Designing a minibinder against a metallo-beta-lactamase domain-containing protein

The target is a metallo-beta-lactamase domain-containing protein. Its binding site comprises strands near both ends of the chain shown, a hydrophobic surface between them, and neighbouring loops.

Target sequence: MSFFTSKRHVHPVETYGLTFHLPKGKLSFITDTKYFPDLSVMYKSDIIVINTVLLKPRNDVKIDHLSIDDSKILIKELQPKTAILTHFGMSILKAKPWEVAESLSQETGVKVIAARDGMQLALEELL

Starting binder, 64 residues: MKIKLEFTRSNKVILYISDDPDDPDSYVGFEFDDGPTLDLPGVKLEEGKFYRFKVIPNTIEIIR

A model of the two together, with the target as the first chain:
Amino acid sequence: MSFFTSKRHVHPVETYGLTFHLPKGKLSFITDTKYFPDLSVMYKSDIIVINTVLLKPRNDVKIDHLSIDDSKILIKELQPKTAILTHFGMSILKAKPWEVAESLSQETGVKVIAARDGMQLALEELL
Amino acid sequence: MKIKLEFTRSNKVILYISDDPDDPDSYVGFEFDDGPTLDLPGVKLEEGKFYRFKVIPNTIEIIR
């Protein structure tokens, strides 16, 4: 098995993601970052796990995190079999993450799962 | 081999891998929060690098 560490993300501290090359498929972890176009090239995978903090873009402050709209772009461009959203900020938690994930699934045609505390997912369920 | 994801209360995700799923002590975890938190003895992870590995009891071994 192998994994690849990405190039540096757009984040105040040194941060990068991981792509695992597993026997059954490719699994990527898109960790903390602001959106930048190379994200949709770097993380071509069967399964993506995306740190999605913001319900809506924040143009009034400098925040180096993905919004739901950013994750929608990534899901559309990467076309994984499954996308898993995690690392929610308070705005997403109040908006009911499972409802947000269902809307993203309908808009993208991709299976989208909102992570919750204690959730376990077998890899074969995601492929 | 069995592979699973677990999402924890601390906004962390753990990738569990086992080559022997009938042995509960065979699972090894990769933990992610803001970024990768792999603490491997004698290994420093760098960005933009490719790492080959195998699962061994309670950890991974980086190959070469």

All structures and effects on binding here are computational predictions, not measurements. Each step mutates the binder, starting from the best design so far.

Problem: Binder L5, in the first strand, touches target L27 and F29 and pairs its backbone with L121. Binder Y51, in the fourth strand, pairs with target F3 and touches F3 and T5. Does L5N/Y51K bind less or more avidly?

Solution: Far less avidly, by prediction, and it is dropped. No reliable binding arrangement emerges. Losing hydrophobic side chains from both pairing strands probably undermines the interface, though neither mutation can be singled out.

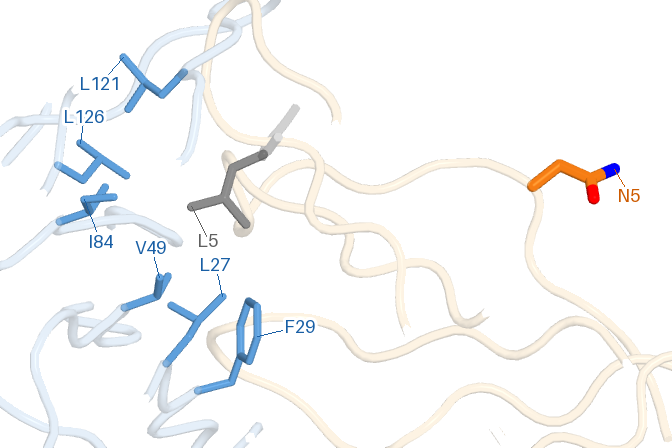
L5N overlaid on the earlier pose near target L27, F29 and L121, with the old side chain gray, the new one orange and target residues blue. In every panel, a dashed line is a polar contact in that particular model; the text counts only contacts that most of the models share.

Problem: In a binder loop, G35 has no lasting contact and P36 rests against target Y16. What is the expected effect of G35S/P36E?

Solution: Essentially none is expected, and the starting design stays. S35 only grazes target V13 and T15, and E36 finds no regular partner. The proline's contact seems dispensable.

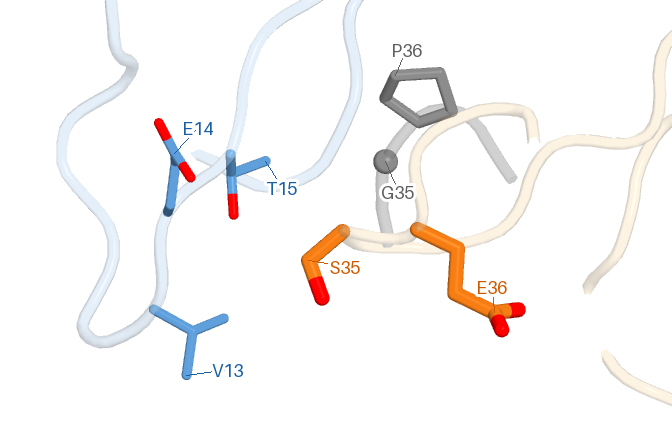
G35S/P36E near target V13, E14 and T15, with the old binder overlaid on the new pose.

Problem: With binder G35 still free and P36 still against target Y16, is G35H/P36G harmful or helpful?

Solution: Helpful, as modelled, and both mutations carry forward. H35 lies against target V13 and T15 and forms a backbone hydrogen bond with Y16, while G36 only brushes the surface. Binder L15 loses target F29, and binder F32 loses target F20. Histidine may anchor the loop while glycine lets it bend into place, but their contributions are not separated.

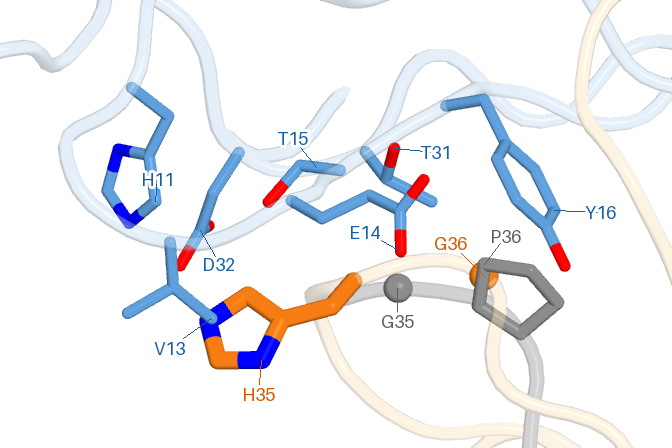
G35H/P36G near target V13, T15 and Y16.

Problem: Binder G48, in the fourth strand, hydrogen-bonds through its backbone to target T5 and S6. Is G48L a good or bad idea for binding?

Solution: A good idea: predicted affinity rises, and the mutation is kept. L48 retains those bonds and nestles against target F4, S6 and K7. Elsewhere, binder K2 gains a salt bridge to target E124. Leucine probably helps by covering more surface and favoring strand geometry more than glycine does.

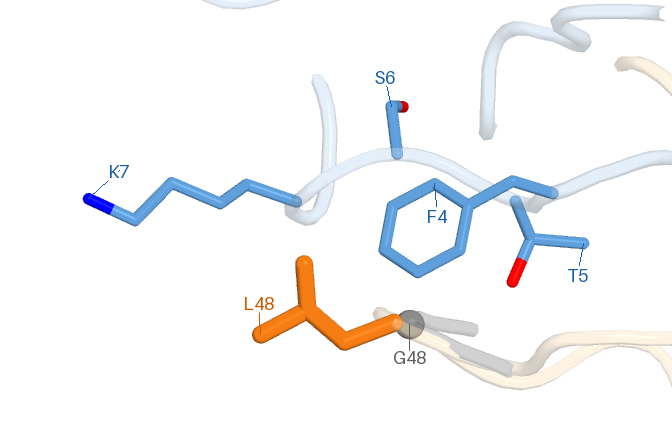
G48L beside target F4, T5, S6 and K7.

Problem: Binder I3, in the first strand, sits against target L22 and L123 and pairs with the L123 backbone. Can I order I3R without worrying about losing binding?

Solution: No, predicted binding drops sharply, so I3 stays. The variant cannot be placed reliably on the target. A charged arginine is probably too costly to bury against these leucines.

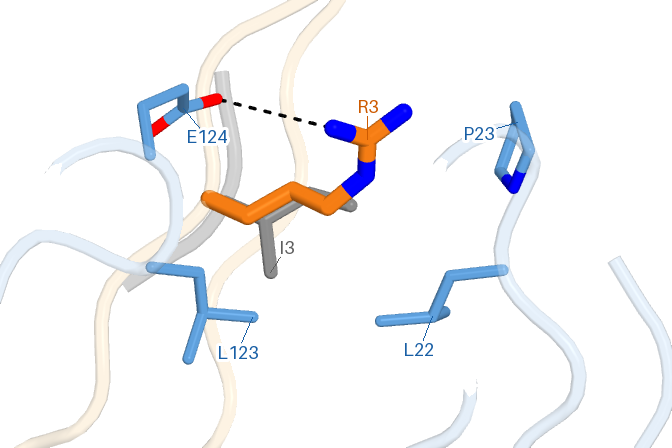
I3R near target L22, P23 and L123.

Problem: Binder loop residue D34 hydrogen-bonds to target H87 and pairs backbones with target D32, close to its like charge. Binder F50, in the fourth strand, touches target S2 and F4. Does D34Q/F50D bind less or more avidly?

Solution: About equally avidly in the prediction, and it is not kept. Q34 retains the backbone bond, shedding both the repulsion and the H87 bond, which may offset each other. D50 still reaches target F4 but leaves S2.

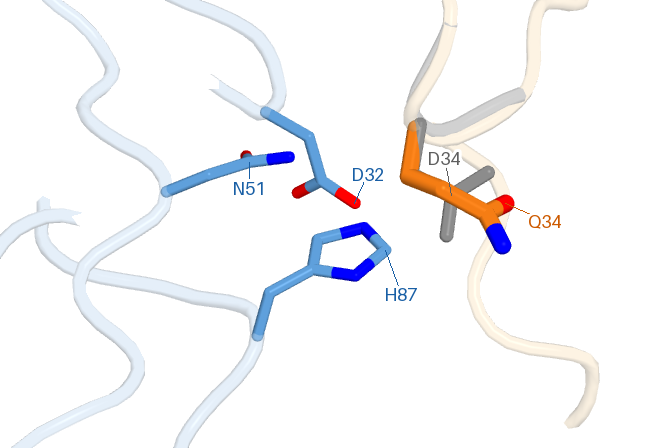
D34Q near target D32, N51 and H87.

Problem: Binder Y51 leans on target F3 and pairs with its backbone. What effect should Y51H have?

Solution: No real effect is expected, and Y51 stays. H51 preserves both interactions, though binder L48 loses a hydrogen bond to target T5. A smaller aromatic ring appears sufficient.

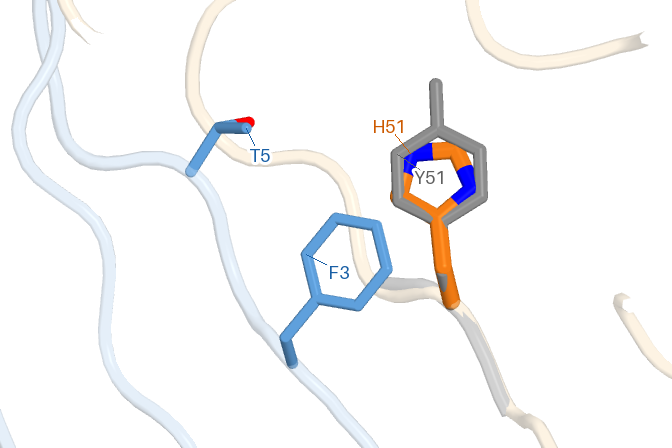
Y51H beside target F3 and T5.

Problem: The binder's terminal M1 touches target M1 and P23, while binder L48 covers target F4, S6 and K7. Is M1E/L48R harmful or helpful?

Solution: Harmful, by prediction, and it is discarded. E1 loses target P23. R48 keeps its backbone bonds but rests only against target K7. Binder E47 also leaves target Y16, and binder K4 loses its hydrogen bond to target Q120. Reduced nonpolar contact at either mutated position could be responsible.

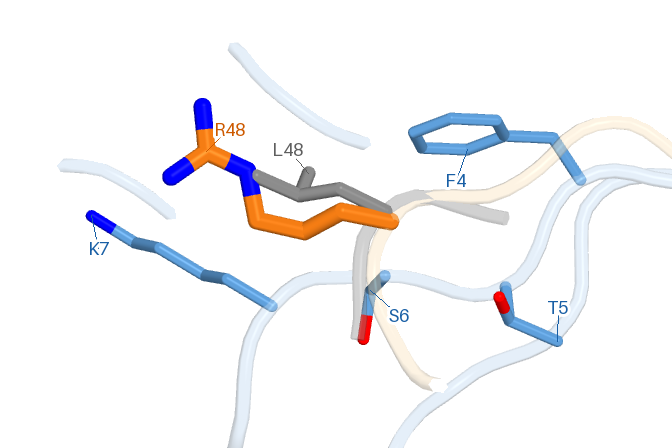
L48R beside target F4, T5, S6 and K7.

Problem: Binder K49, in the fourth strand, hydrogen-bonds through its backbone to target T5. Is K49L a good or bad idea?

Solution: A bad idea: computed binding falls steeply, and K49 stays. L49 touches T5 but loses the backbone bonds. Binder K4 loses its bond to target Q120, while binder V55 gains contact with target M1. Disturbed strand pairing is a plausible cause, though the contacts do not show why leucine disturbs it.

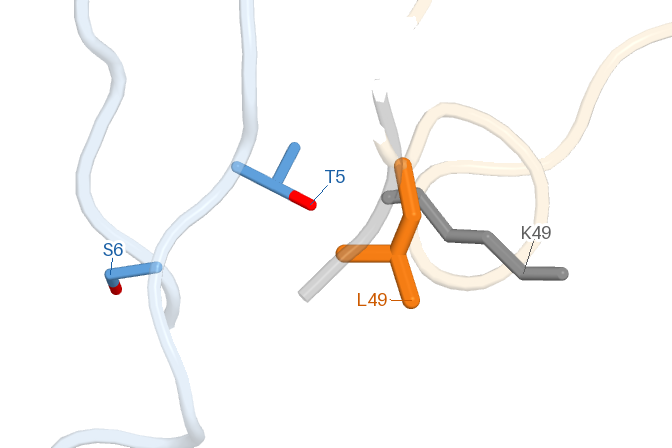
K49L beside target T5 and S6.

Problem: Binder E6, in the first strand, touches and hydrogen-bonds to target Q120. Can I order E6W without losing binding?

Solution: Yes, predicted binding holds steady, though the mutation is not adopted. W6 lies against target G118 and Q120 without the hydrogen bond, and binder I17 loses target M1. The added surface may merely balance these losses.

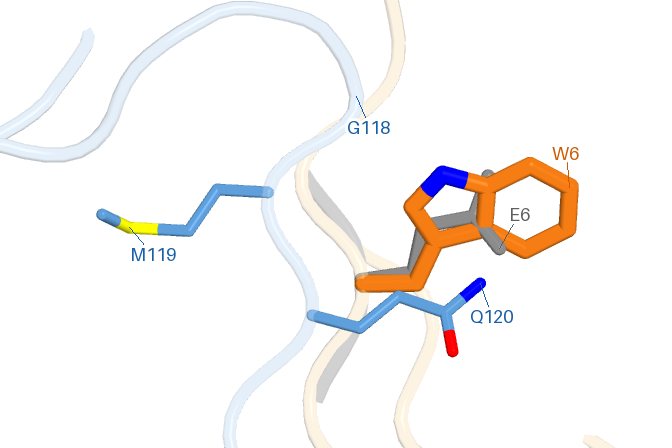
E6W near target G118, M119 and Q120.

Problem: Binder E6 thus keeps its bond to target Q120. Does E6N bind less or more avidly than the best design so far?

Solution: About equally avidly, as modelled, and E6 stays. N6 only skims target G118, M119 and Q120. Binder K4 trades its Q120 hydrogen bond for simple contact, binder F7 gains target M119, and binder I17 again loses target M1. The side chain at position 6 seems to matter little.

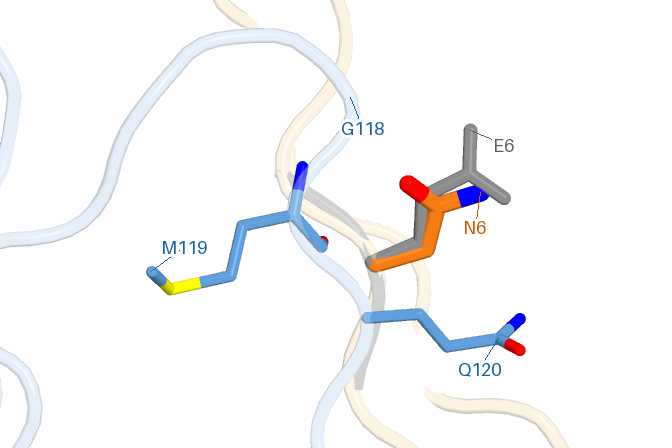
E6N near target G118, M119 and Q120.

Problem: Binder I3 contacts target L22 and L123, and binder F50 contacts target S2 and F4. What is the expected effect of I3M/F50E?

Solution: Binding is expected to stay about the same, and neither mutation is kept. Both new residues retain those partners, while several contacts shift elsewhere. Methionine, unlike arginine, presumably supplies the hydrophobic surface the target leucines need.

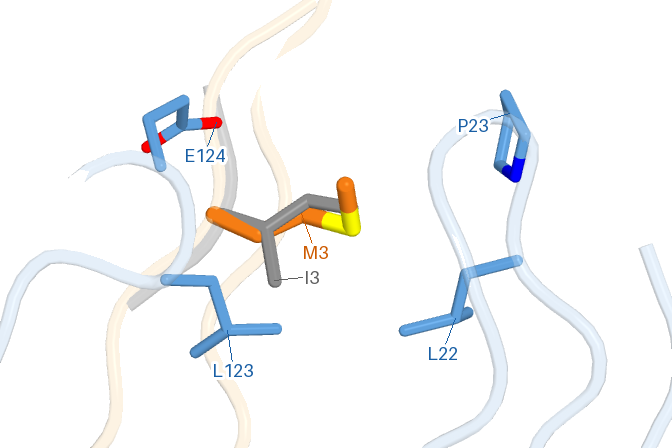
I3M near target L22, P23 and L123.

Problem: Binder M1 meets target M1 and P23, and binder loop residue L38 meets target F3 and L18. Is M1W/L38N harmful or helpful?

Solution: Neither; the prediction is roughly neutral, and the pair is set aside. W1 keeps the same partners, N38 has no lasting contact, and binder L15 loses target L27. L38 may be dispensable, unless tryptophan compensates for its loss.

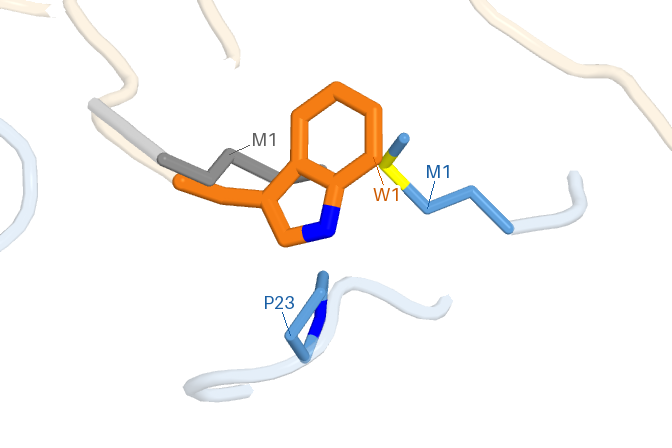
M1W beside target M1 and P23.

Problem: Binder D34 hydrogen-bonds to target H87 and the backbone of target D32. Is D34L a good or bad idea?

Solution: A bad idea: modelled binding drops, and D34 stays. L34 exchanges those contacts for a backbone hydrogen bond to target N51. Binder H35 leaves target V13 and T15 and bonds to D32, and binder K4 loses its bond to target Q120. Since glutamine is tolerated, a polar side chain here may help hold the loop in position.

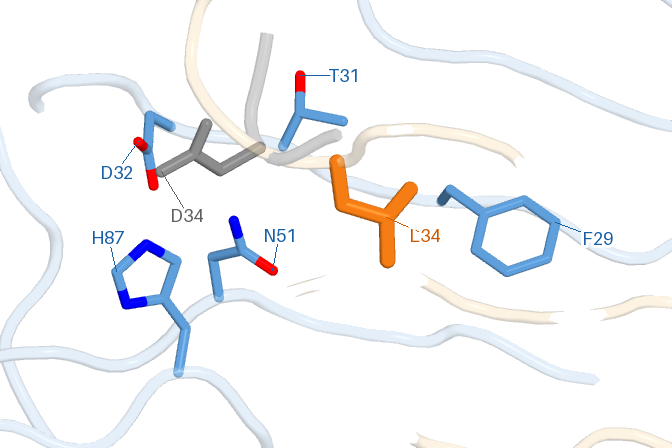
D34L near target D32, N51 and H87.

Problem: Binder F50 lies against target S2 and F4. Can I order F50E alone without losing binding?

Solution: Yes, binding is predicted to hold, but F50 stays. E50 reaches the same partners, although binder L48 loses target F4 and binder K4 loses its bond to target Q120. An aromatic ring appears unnecessary here.

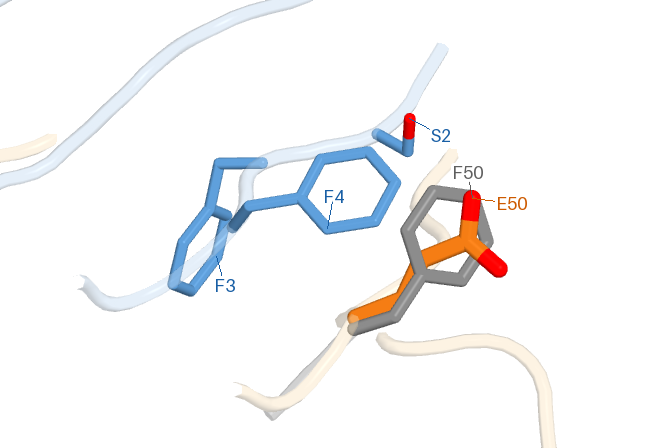
F50E beside target S2, F3 and F4.

Problem: Binder N11, in the second strand, touches target H87, and binder L48 touches target F4, S6 and K7. Does N11G/L48E bind less or more avidly?

Solution: Less avidly, by prediction, and it is dropped. G11 scarcely reaches target H87. E48 keeps its backbone bonds but rests only on target K7, and binder E47 loses target Y16. The resemblance to M1E/L48R suggests that either charge suits position 48 poorly, though both steps include another mutation.

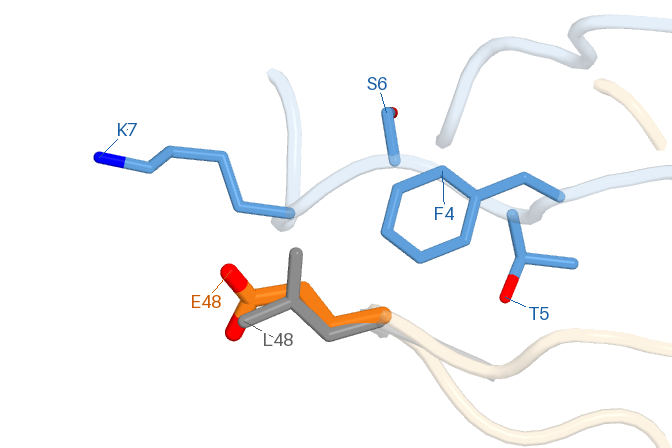
L48E beside target F4, T5, S6 and K7.

The best design overall carries G35H/P36G/G48L. It is predicted to bind far better than the start, with a confidently modelled interface.

Final sequence: MKIKLEFTRSNKVILYISDDPDDPDSYVGFEFDDHGTLDLPGVKLEELKFYRFKVIPNTIEIIR

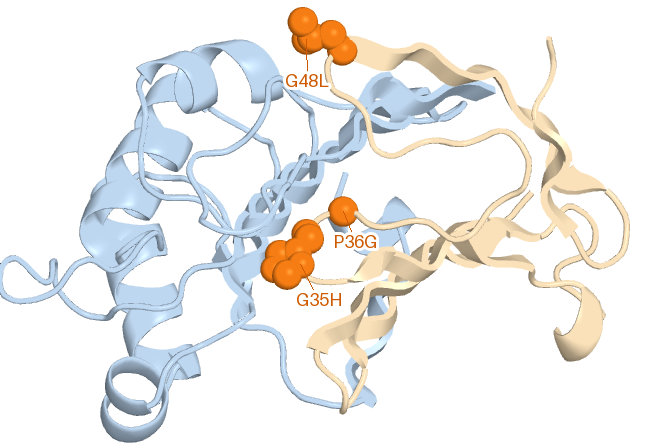
The final complex, with the target pale blue, the binder pale orange and the G35H/P36G/G48L side chains as orange spheres.

The predictions favor a binder that pairs backbones with both ends of the target. Binder I3, L5 and F7 pair along target G118 to L123, while binder L48, K49, Y51 and F53 pair along target M1 to S6. Between them, binder V13, L15, F30 and F32 cover a hydrophobic patch around target F20 and F29. The case for these four, and for F7 and F53, rests on contacts alone.

On the binder, the predictions favor a hydrophobic residue at 3 and probably at 5, leucine at 48, lysine retained at 49, and tyrosine or histidine at 51. In the loop, they favor a polar residue at 34 followed by histidine and glycine together. Positions 6 and 50 accept varied side chains. The changes to avoid are arginine at 3, leucine at 34 or 49, the L5N/Y51K combination and, less certainly, a charge at 48.